Researcher: How does a small protein grip a site that combines an exposed strand edge, which needs hydrogen-bond partners, with greasy patches bordered by charges? The target is a HicB-family antitoxin from Clostridia, and the binder is a 63-residue minibinder.

Target sequence: MKRVYPVIMEEGNDFVVVYFPDFDSGTQGENIPKAIEMARDAISMLGVTLEDEGRKIPEPSNYDEIKIKKGQIKTFIDVDFDDYRRKNETKTVKKNCTLPSWLCYEAEKANINFSAVLQEALKEKLNISKDKQLLKYVQKEEMLKAL

Starting binder: MSKLLIKKDGKKIEVIFQDEDGNIYVLEFEGIPDDEDYLPEGLTEENRKRAIKFAKDFIKMLS

The two are predicted to dock like this:
Amino acid sequence: MKRVYPVIMEEGNDFVVVYFPDFDSGTQGENIPKAIEMARDAISMLGVTLEDEGRKIPEPSNYDEIKIKKGQIKTFIDVDFDDYRRKNETKTVKKNCTLPSWLCYEAEKANINFSAVLQEALKEKLNISKDKQLLKYVQKEEMLKAL
Amino acid sequence: MSKLLIKKDGKKIEVIFQDEDGNIYVLEFEGIPDDEDYLPEGLTEENRKRAIKFAKDFIKMLS
Repeated sequence: MKRVYPVIMEEGNDFVVVYFPDFDSGTQGENIPKAIEMARDAISMLGVTLEDEGRKIPEPSNYDEIKIKKGQIKTFIDVDFDDYRRKNETKTVKKNCTLPSWLCYEAEKANINFSAVLQEALKEKLNISKDKQLLKYVQKEEMLKAL
Repeated sequence: MSKLLIKKDGKKIEVIFQDEDGNIYVLEFEGIPDDEDYLPEGLTEENRKRAIKFAKDFIKMLS
């Protein structure tokens, strides 16, 4: 689903601040191009999060009815929520860990995929490790409450 | 790359900060942020100051 949202941008001393009225939210970038990239990413994430919780994504406000102050810029940010979901479906992150040298040596000699083994172990432990689930749960709930 | 998102809910303002390692922190403010406000565990002082400055700039933008 593709949509276009009006946003307000203002250049500060060090950053460009962006406000998205339809989400009553904002972000920043170090310059205008970066701020646009950050805004597209943020609106996309906010929209898919709302949809995952069974809520409707806000409809875009009327661009002409948005008032701006001197020094502010009003523009459109195009978003593609389906494209955002596809790009983030396969996203992985790097995590550094420390292993005993003998264990690392034996695992490498056996040609073991460290990443695959770690992923399986984490999936198995997640039902036991409530601290890690709680952290992700709190972060997601705080984000949703703000919407 | 670090990311900042700010949300406004009446008097409450939430800054969601994602550090370069992908960790997410939520800073909550009521009114104008102060350097003495709540600091989530694990957030560096530098990133805390950055988040507070962002919140101040956002409030000023909307005032």

Modeller: The structures here are computed, as is every verdict on whether binding rises, falls or holds; nothing is measured. At the start, binder Leu4, Ile6 and Lys8 pair through their backbones with target Thr27, Gly26 and Asp24. The binder's helix lays Phe54, Phe58 and Met61 on the target's sheet. Each mutant is compared with the parent sequence, the best design so far.

Researcher: What do K7E, E14R, F54M and S63N do together?

Modeller: They come out level in the prediction, so the parent sequence stays. The pose shifts: binder Glu7 only grazes target Leu46, and Met54 keeps target Gln28 but loses Thr27. New contacts, including binder Leu5 with target Met45, may compensate.

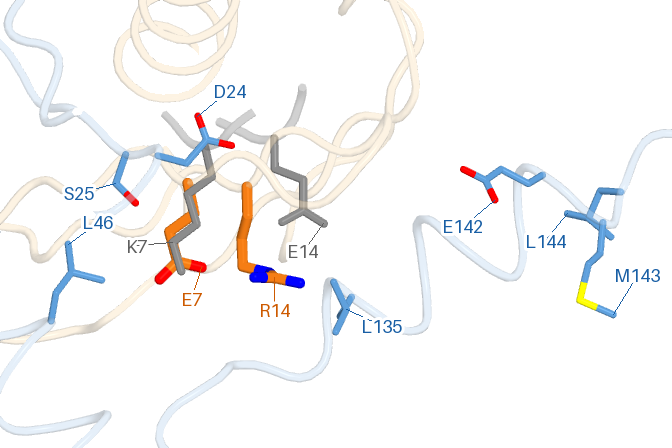
K7E and E14R near target Asp24, Leu46 and Glu142, with old side chains gray, new ones orange and target residues blue. In every panel, a dashed line is a polar contact in that particular model; some don't hold up in repeat predictions, and the text doesn't count them.

Researcher: And E28A with K60G?

Modeller: Another predicted tie, and neither swap is kept. Binder position 28 has no lasting target contact, and position 60 only brushes target Lys69, so there is probably little to lose.

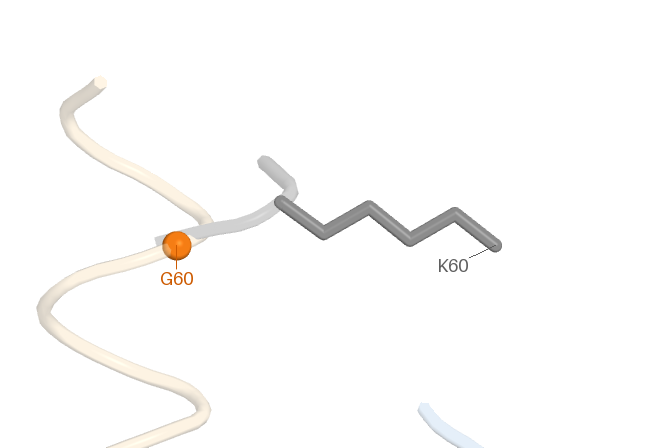
K60G, with no target residue near enough to draw.

Researcher: What about I24Q, V26K, F54S and M61T?

Modeller: This mutant comes out far behind in the prediction, with no reliable placement on the target. Binder Phe54 covered target Thr27 and Gln28, while Met61 lay against Ile8, Met9, Glu10, Val17 and Tyr19. Small polar replacements plausibly cannot supply that packing, though no swap is isolated.

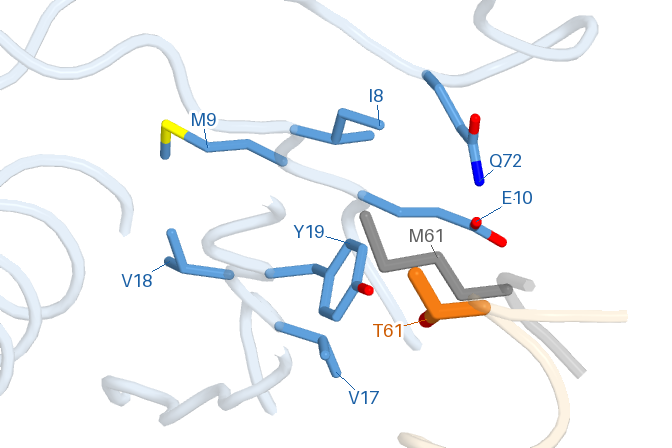
M61T beside target Ile8, Glu10, Val17 and Tyr19.

Researcher: How do E14K and L39P fare?

Modeller: They come out ahead in the prediction and enter the parent sequence. Binder Lys14 just reaches target Ala146, Pro39 stays off the interface, and Lys7 gains a hydrogen bond to the backbone of target Leu147. Positive charge may suit nearby target Glu142, but the earlier mutant carrying Arg14 only tied, so the cause is uncertain.

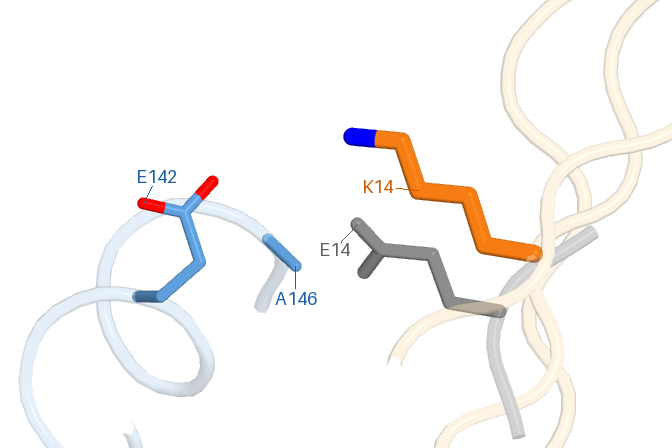
E14K near target Glu142 and Ala146.

Researcher: Suppose we make K3F, K7R, M61I and S63Q.

Modeller: The prediction puts that behind, and the pose moves. Binder Lys3 lay on target Met38 and formed a salt bridge with Asp41; Phe3 goes to Gln28 instead. Binder Ile61 loses target Met9 and the hydrogen bond to Gln72. These losses may outweigh Arg7's new bond to the backbone of target Ala146.

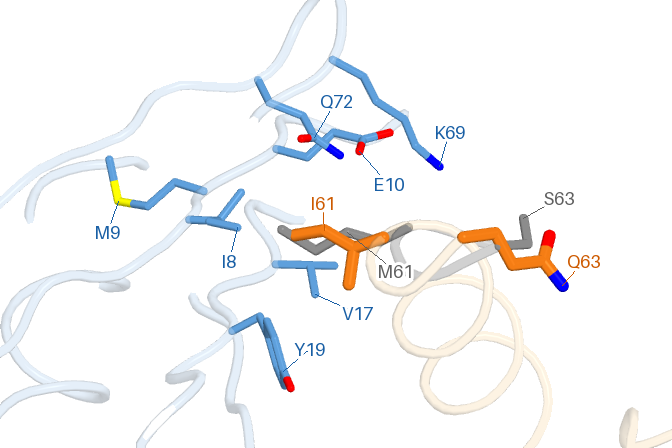
M61I and S63Q near target Val17, Tyr19, Lys69 and Gln72.

Researcher: What happens with K7I, D9K, E28D and K56R?

Modeller: The mutant comes out ahead in the prediction, and all these swaps carry forward. Binder Ile7 nestles among target Leu46, Met143, Ala146 and Leu147, a nonpolar patch likely to suit it better than lysine. Binder Lys9 takes over the hydrogen bond to Leu147's backbone, and Lys14 now forms a salt bridge with target Glu142. Positions 28 and 56 make no lasting contact.

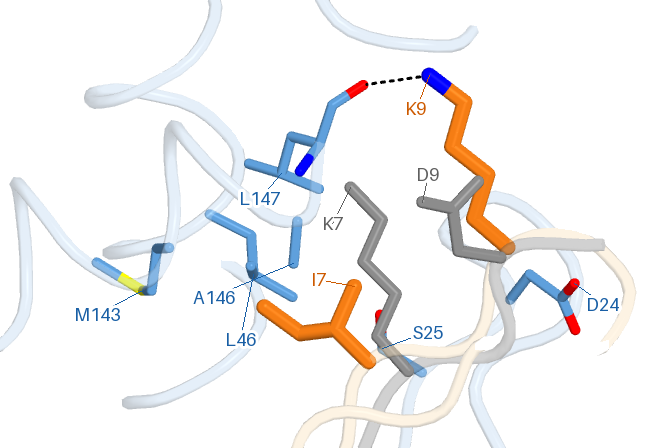
K7I and D9K near target Leu46, Met143, Ala146 and Leu147.

Researcher: And I24V, M61E and S63Q?

Modeller: Far behind in the prediction. Binder Glu61 gives up most of methionine's packing and brings its negative charge close to target Glu10, a likely repulsion. Binder Val24 trades target Leu135 and Gln139 for Val138, and Gln63 lacks the backbone bond to target Lys69.

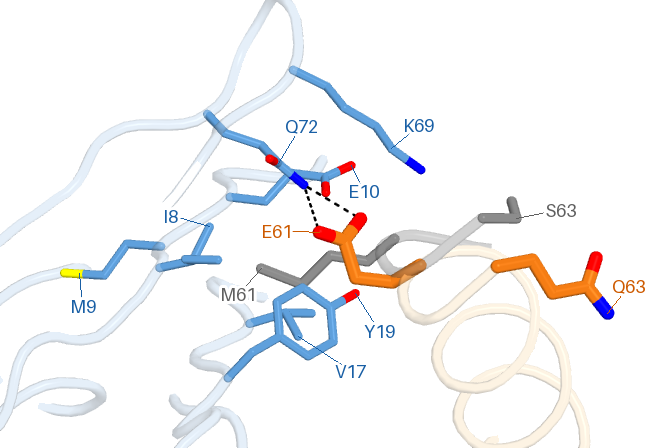
M61E and S63Q near target Glu10, Tyr19 and Lys69.

Researcher: Where do L5P, I7V, F58H and K60R land?

Modeller: They come out far behind, without a dependable predicted pose. Proline lacks a backbone NH and may distort the binder's pairing strand. Valine shortens the side chain facing target Met143, and histidine is more polar than the Phe58 that covered target Val17 and Tyr19. Any of these could contribute.

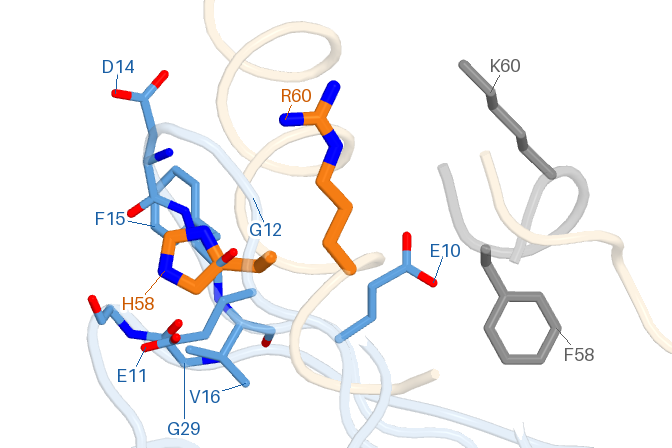
F58H and K60R, with the mutant laid onto the earlier pose, near target Glu10, Asp14, Phe15 and Glu30.

Researcher: What of I6N, Q18W, R50F and K60Q?

Modeller: The prediction leaves them far behind. Binder Asn6 keeps the backbone bond to target Gly26 but loses isoleucine's packing there, and Ile7 leaves target Leu46. Binder Trp18 and Phe50 gain target Met45 and Phe15, respectively, so added contacts alone are evidently not enough.

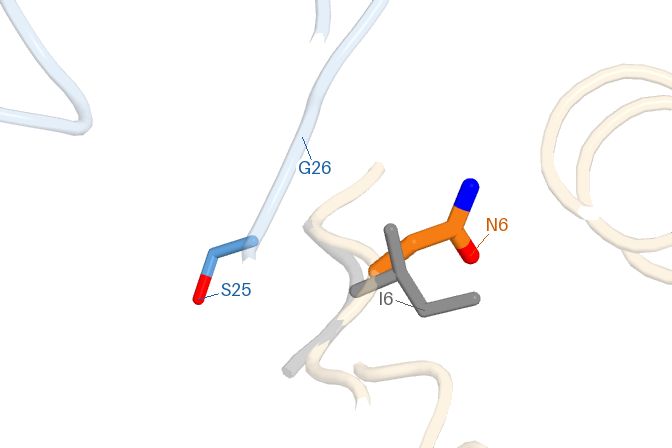
I6N beside target Ser25 and Gly26.

Researcher: How about Q18T, M61W and S63I?

Modeller: This mutant also comes out far behind in the prediction. Binder Trp61 hydrogen-bonds to target Glu10 but loses Ile8, Met9 and Gln72, and Ile63 drops the bond to target Lys69. Binder Phe58 leaves target Val17, perhaps because the rigid indole unsettles the helix's fit.

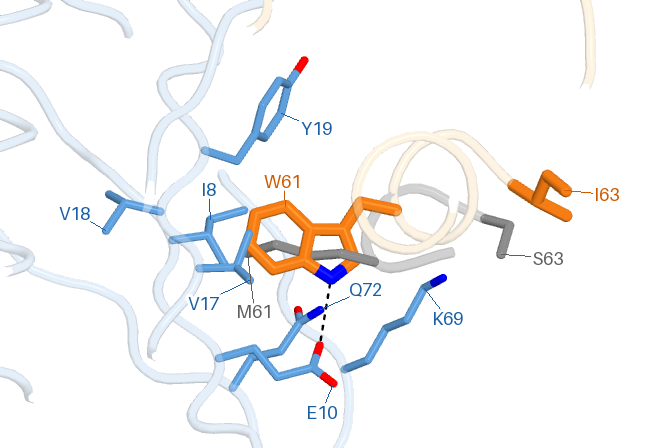
M61W and S63I near target Glu10, Val17, Tyr19 and Lys69.

Researcher: Take L5Y with F58Q.

Modeller: That pair falls behind in the prediction. Binder position 5 moves from target Leu46 and Met143 to Met38 and Ala42. Binder Gln58 hydrogen-bonds to the backbone of target Val18 and Thr27 but no longer covers Tyr19, Ser25 or Gly26. The polar bonds may not repay the lost packing.

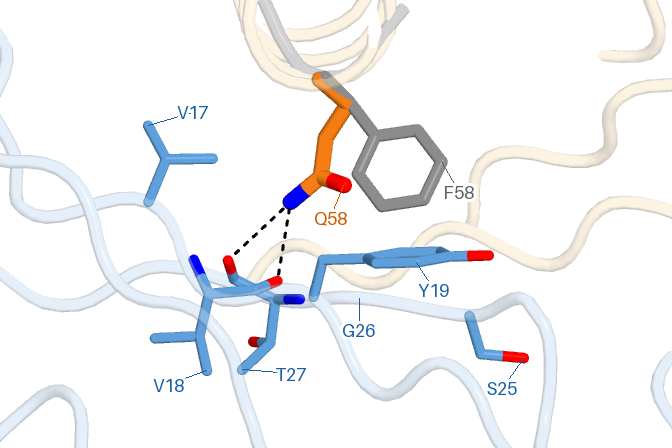
F58Q beside target Val17, Val18, Tyr19 and Thr27.

Researcher: What follows from I7M, K8A, F54W and F58W?

Modeller: They come out far behind in the prediction, and no trustworthy pose emerges. The tryptophans may be too bulky where phenylalanines lay on the target's sheet. Binder Lys8's side chain against target Asp24 also goes, so the blame cannot be assigned.

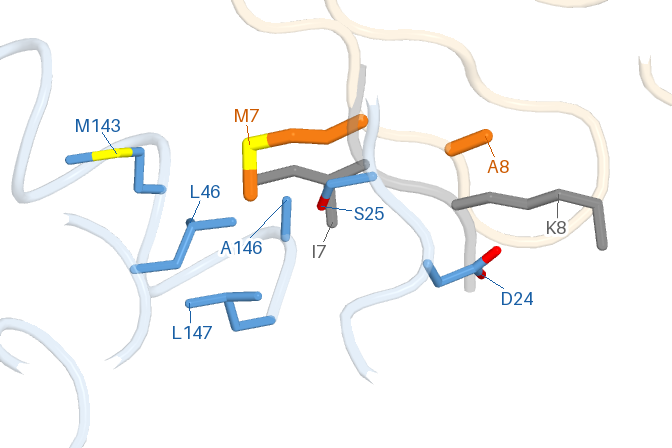
I7M and K8A near target Asp24, Leu46 and Met143.

Researcher: And L4K, K14F, I16V and I24L?

Modeller: The prediction has these far behind. Binder Phe14 cannot form lysine's salt bridge with target Glu142, Leu24 trades target Gln139 for Val138, and Lys3 leaves target Met38. Binder Lys4 and Val16 keep their predecessors' partners, so the contacts explain the size of the drop only partly.

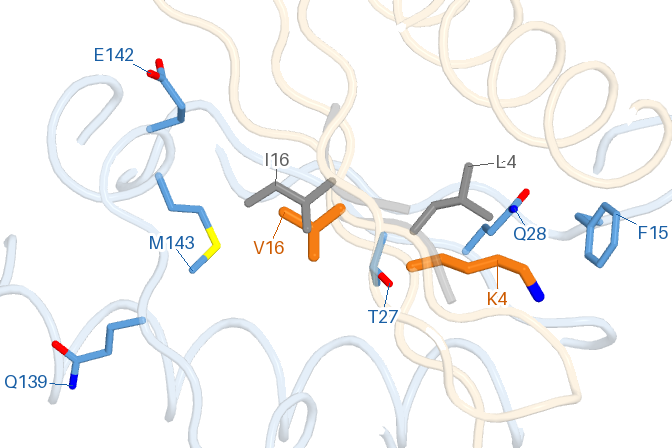
L4K and I16V near target Thr27, Gln28 and Met143.

Researcher: What does F54N do alongside M61V?

Modeller: The mutant comes out far behind in the prediction. Binder Asn54 hydrogen-bonds to target Gln28 but loses Thr27, while the short Val61 no longer reaches target Ile8, Met9 or Tyr19. Binder Ile6 and Phe58 lose packing too, suggesting that the whole patch loosens.

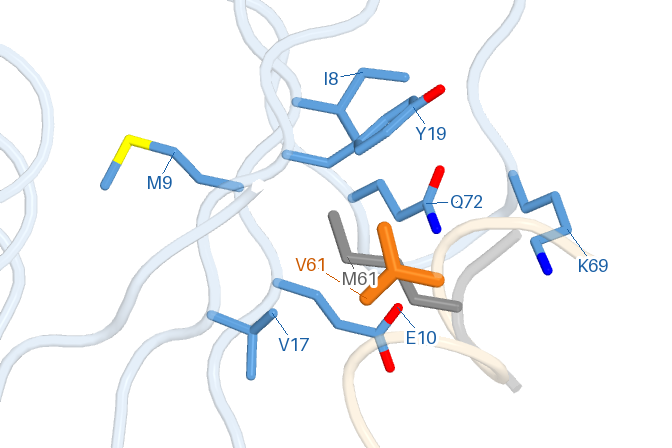
M61V near target Ile8, Glu10, Val17 and Tyr19.

Researcher: How do F17L, N23E and T44S compare?

Modeller: They come out ahead in the prediction and join the parent sequence. None of the new side chains holds a target contact, although Asn23 used to graze target Leu135. Binder Lys3 and Leu5 gain target Leu134 and Leu135, respectively. The benefit may be indirect; the contacts do not show how it arises.

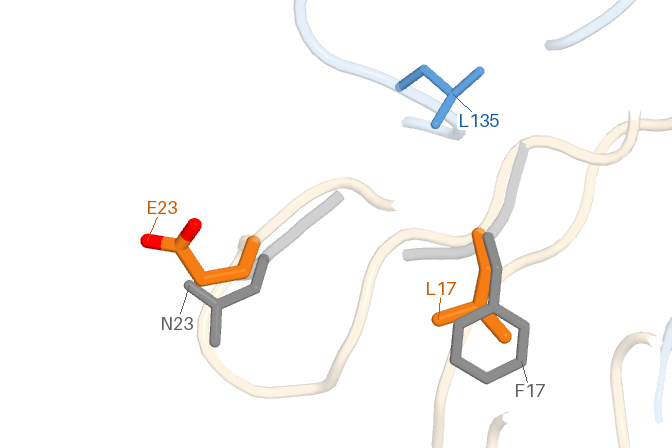
N23E and F17L with target Leu135.

Researcher: What about K3D and I24L?

Modeller: Behind in the prediction. Binder Lys3 lay against target Met38, Asp131 and Leu134 and bonded to the backbone of Asp131 and Gln133. Asp3 loses all of this, plausibly because it is short and acidic. Binder Leu24 also loses target Lys136.

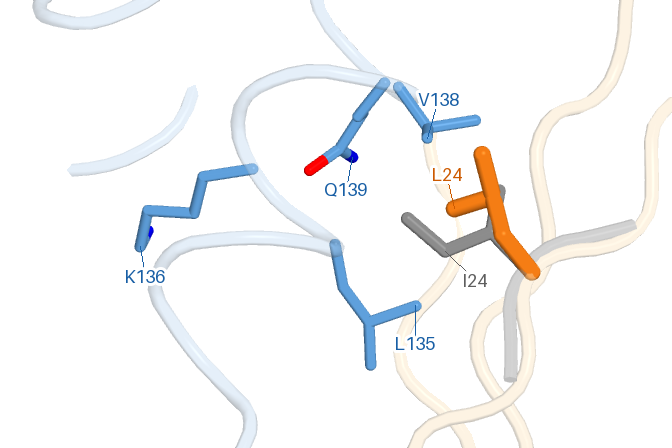
I24L near target Leu135, Lys136, Val138 and Gln139.

Researcher: And K3Y, R50Q and M61D?

Modeller: That combination comes out far behind in the prediction. Binder Asp61 forms a salt bridge with target Lys69 but abandons the hydrophobic patch and sits near the like-charged Glu10. Binder Tyr3 reaches target Gln139 while losing lysine's backbone bonds, and Gln50 stays on target Phe15.

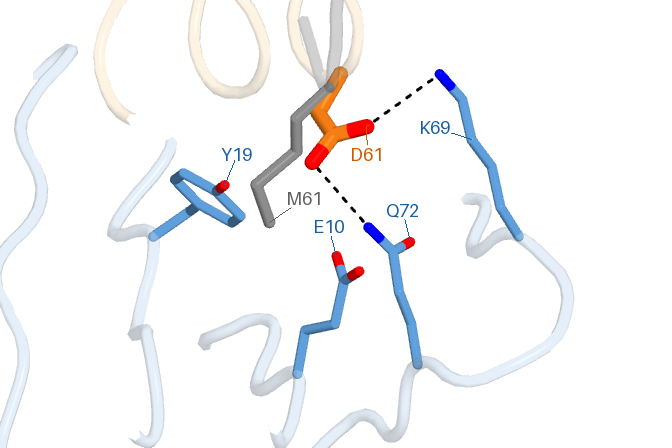
M61D near target Glu10, Tyr19 and Lys69, with the old binder laid onto the new pose.

Researcher: What happens with K3L and M61Y?

Modeller: The prediction places them far behind, in a shifted pose. Binder Leu3 moves to target Thr27 and Gln28, and Tyr61 only skims target Lys69 and Gln72, leaving methionine's patch. Like tryptophan, tyrosine may be too bulky and rigid there.

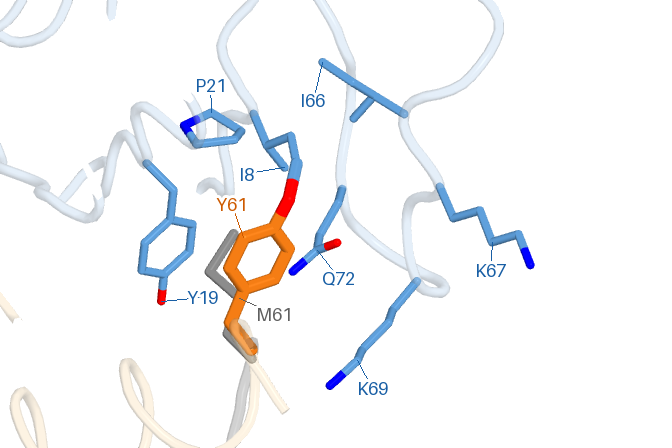
M61Y near target Tyr19, Lys69 and Gln72, with the old binder laid onto the new pose.

Researcher: And K8E with R50Y?

Modeller: They come out far behind in the prediction, and the pose shifts. Binder Glu8 loses the backbone pairing with target Asp24, possibly through repulsion between the acids. Binder Tyr50 keeps target Phe15 and adds a hydrogen bond to Gln28, but Leu5 leaves target Leu46.

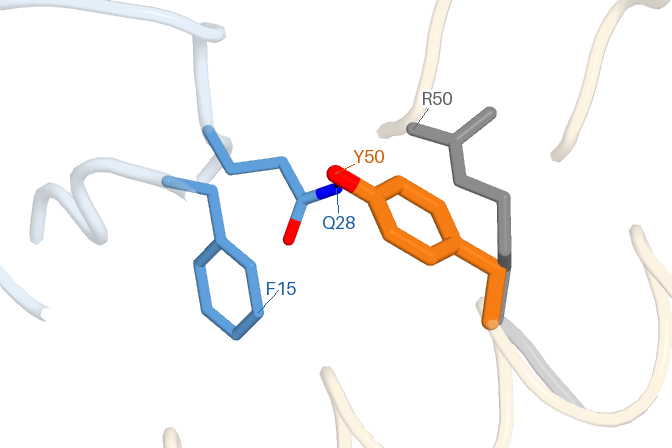
R50Y beside target Phe15 and Gln28.

Researcher: Which design is best overall?

Modeller: The one carrying K7I, D9K, E14K, F17L, N23E, E28D, L39P, T44S and K56R. It comes out far ahead of the start in the prediction, with a confidently modelled interface.

Final binder: MSKLLIIKKGKKIKVILQDEDGEIYVLDFEGIPDDEDYPPEGLSEENRKRAIKFARDFIKMLS

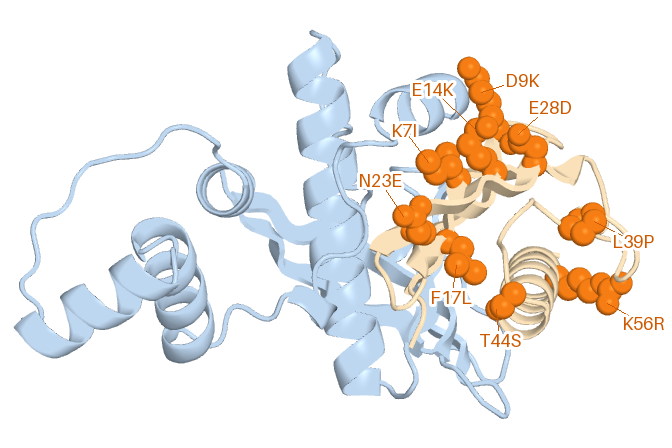
The final complex, with the target pale blue, the binder pale orange and side chains that differ from the start as orange spheres.

Researcher: So what does this target want from a binder?

Modeller: Swaps always came in groups, so individual preferences are inferences. The predictions favor a strand that pairs with the target's edge through binder Leu4, Ile6 and Lys8. Beside it, they favor aliphatic side chains at binder positions 5, 7, 16 and 24, facing target Leu46 and the stretch from Leu134 to Leu147. Lysine suits binder position 3, near target Asp131, and position 14, near Glu142.

On the binder's helix, they favor phenylalanine at 54 and 58 and the long, flexible methionine at 61, against target Ile8, Val17 and Tyr19. Every mutant replacing Met61 comes out behind or far behind.

The predictions argue against acids at binder positions 3, 8 and 61, proline in the pairing strand, bulkier rings at the helix contacts, and trading hydrophobic packing for polar bonds.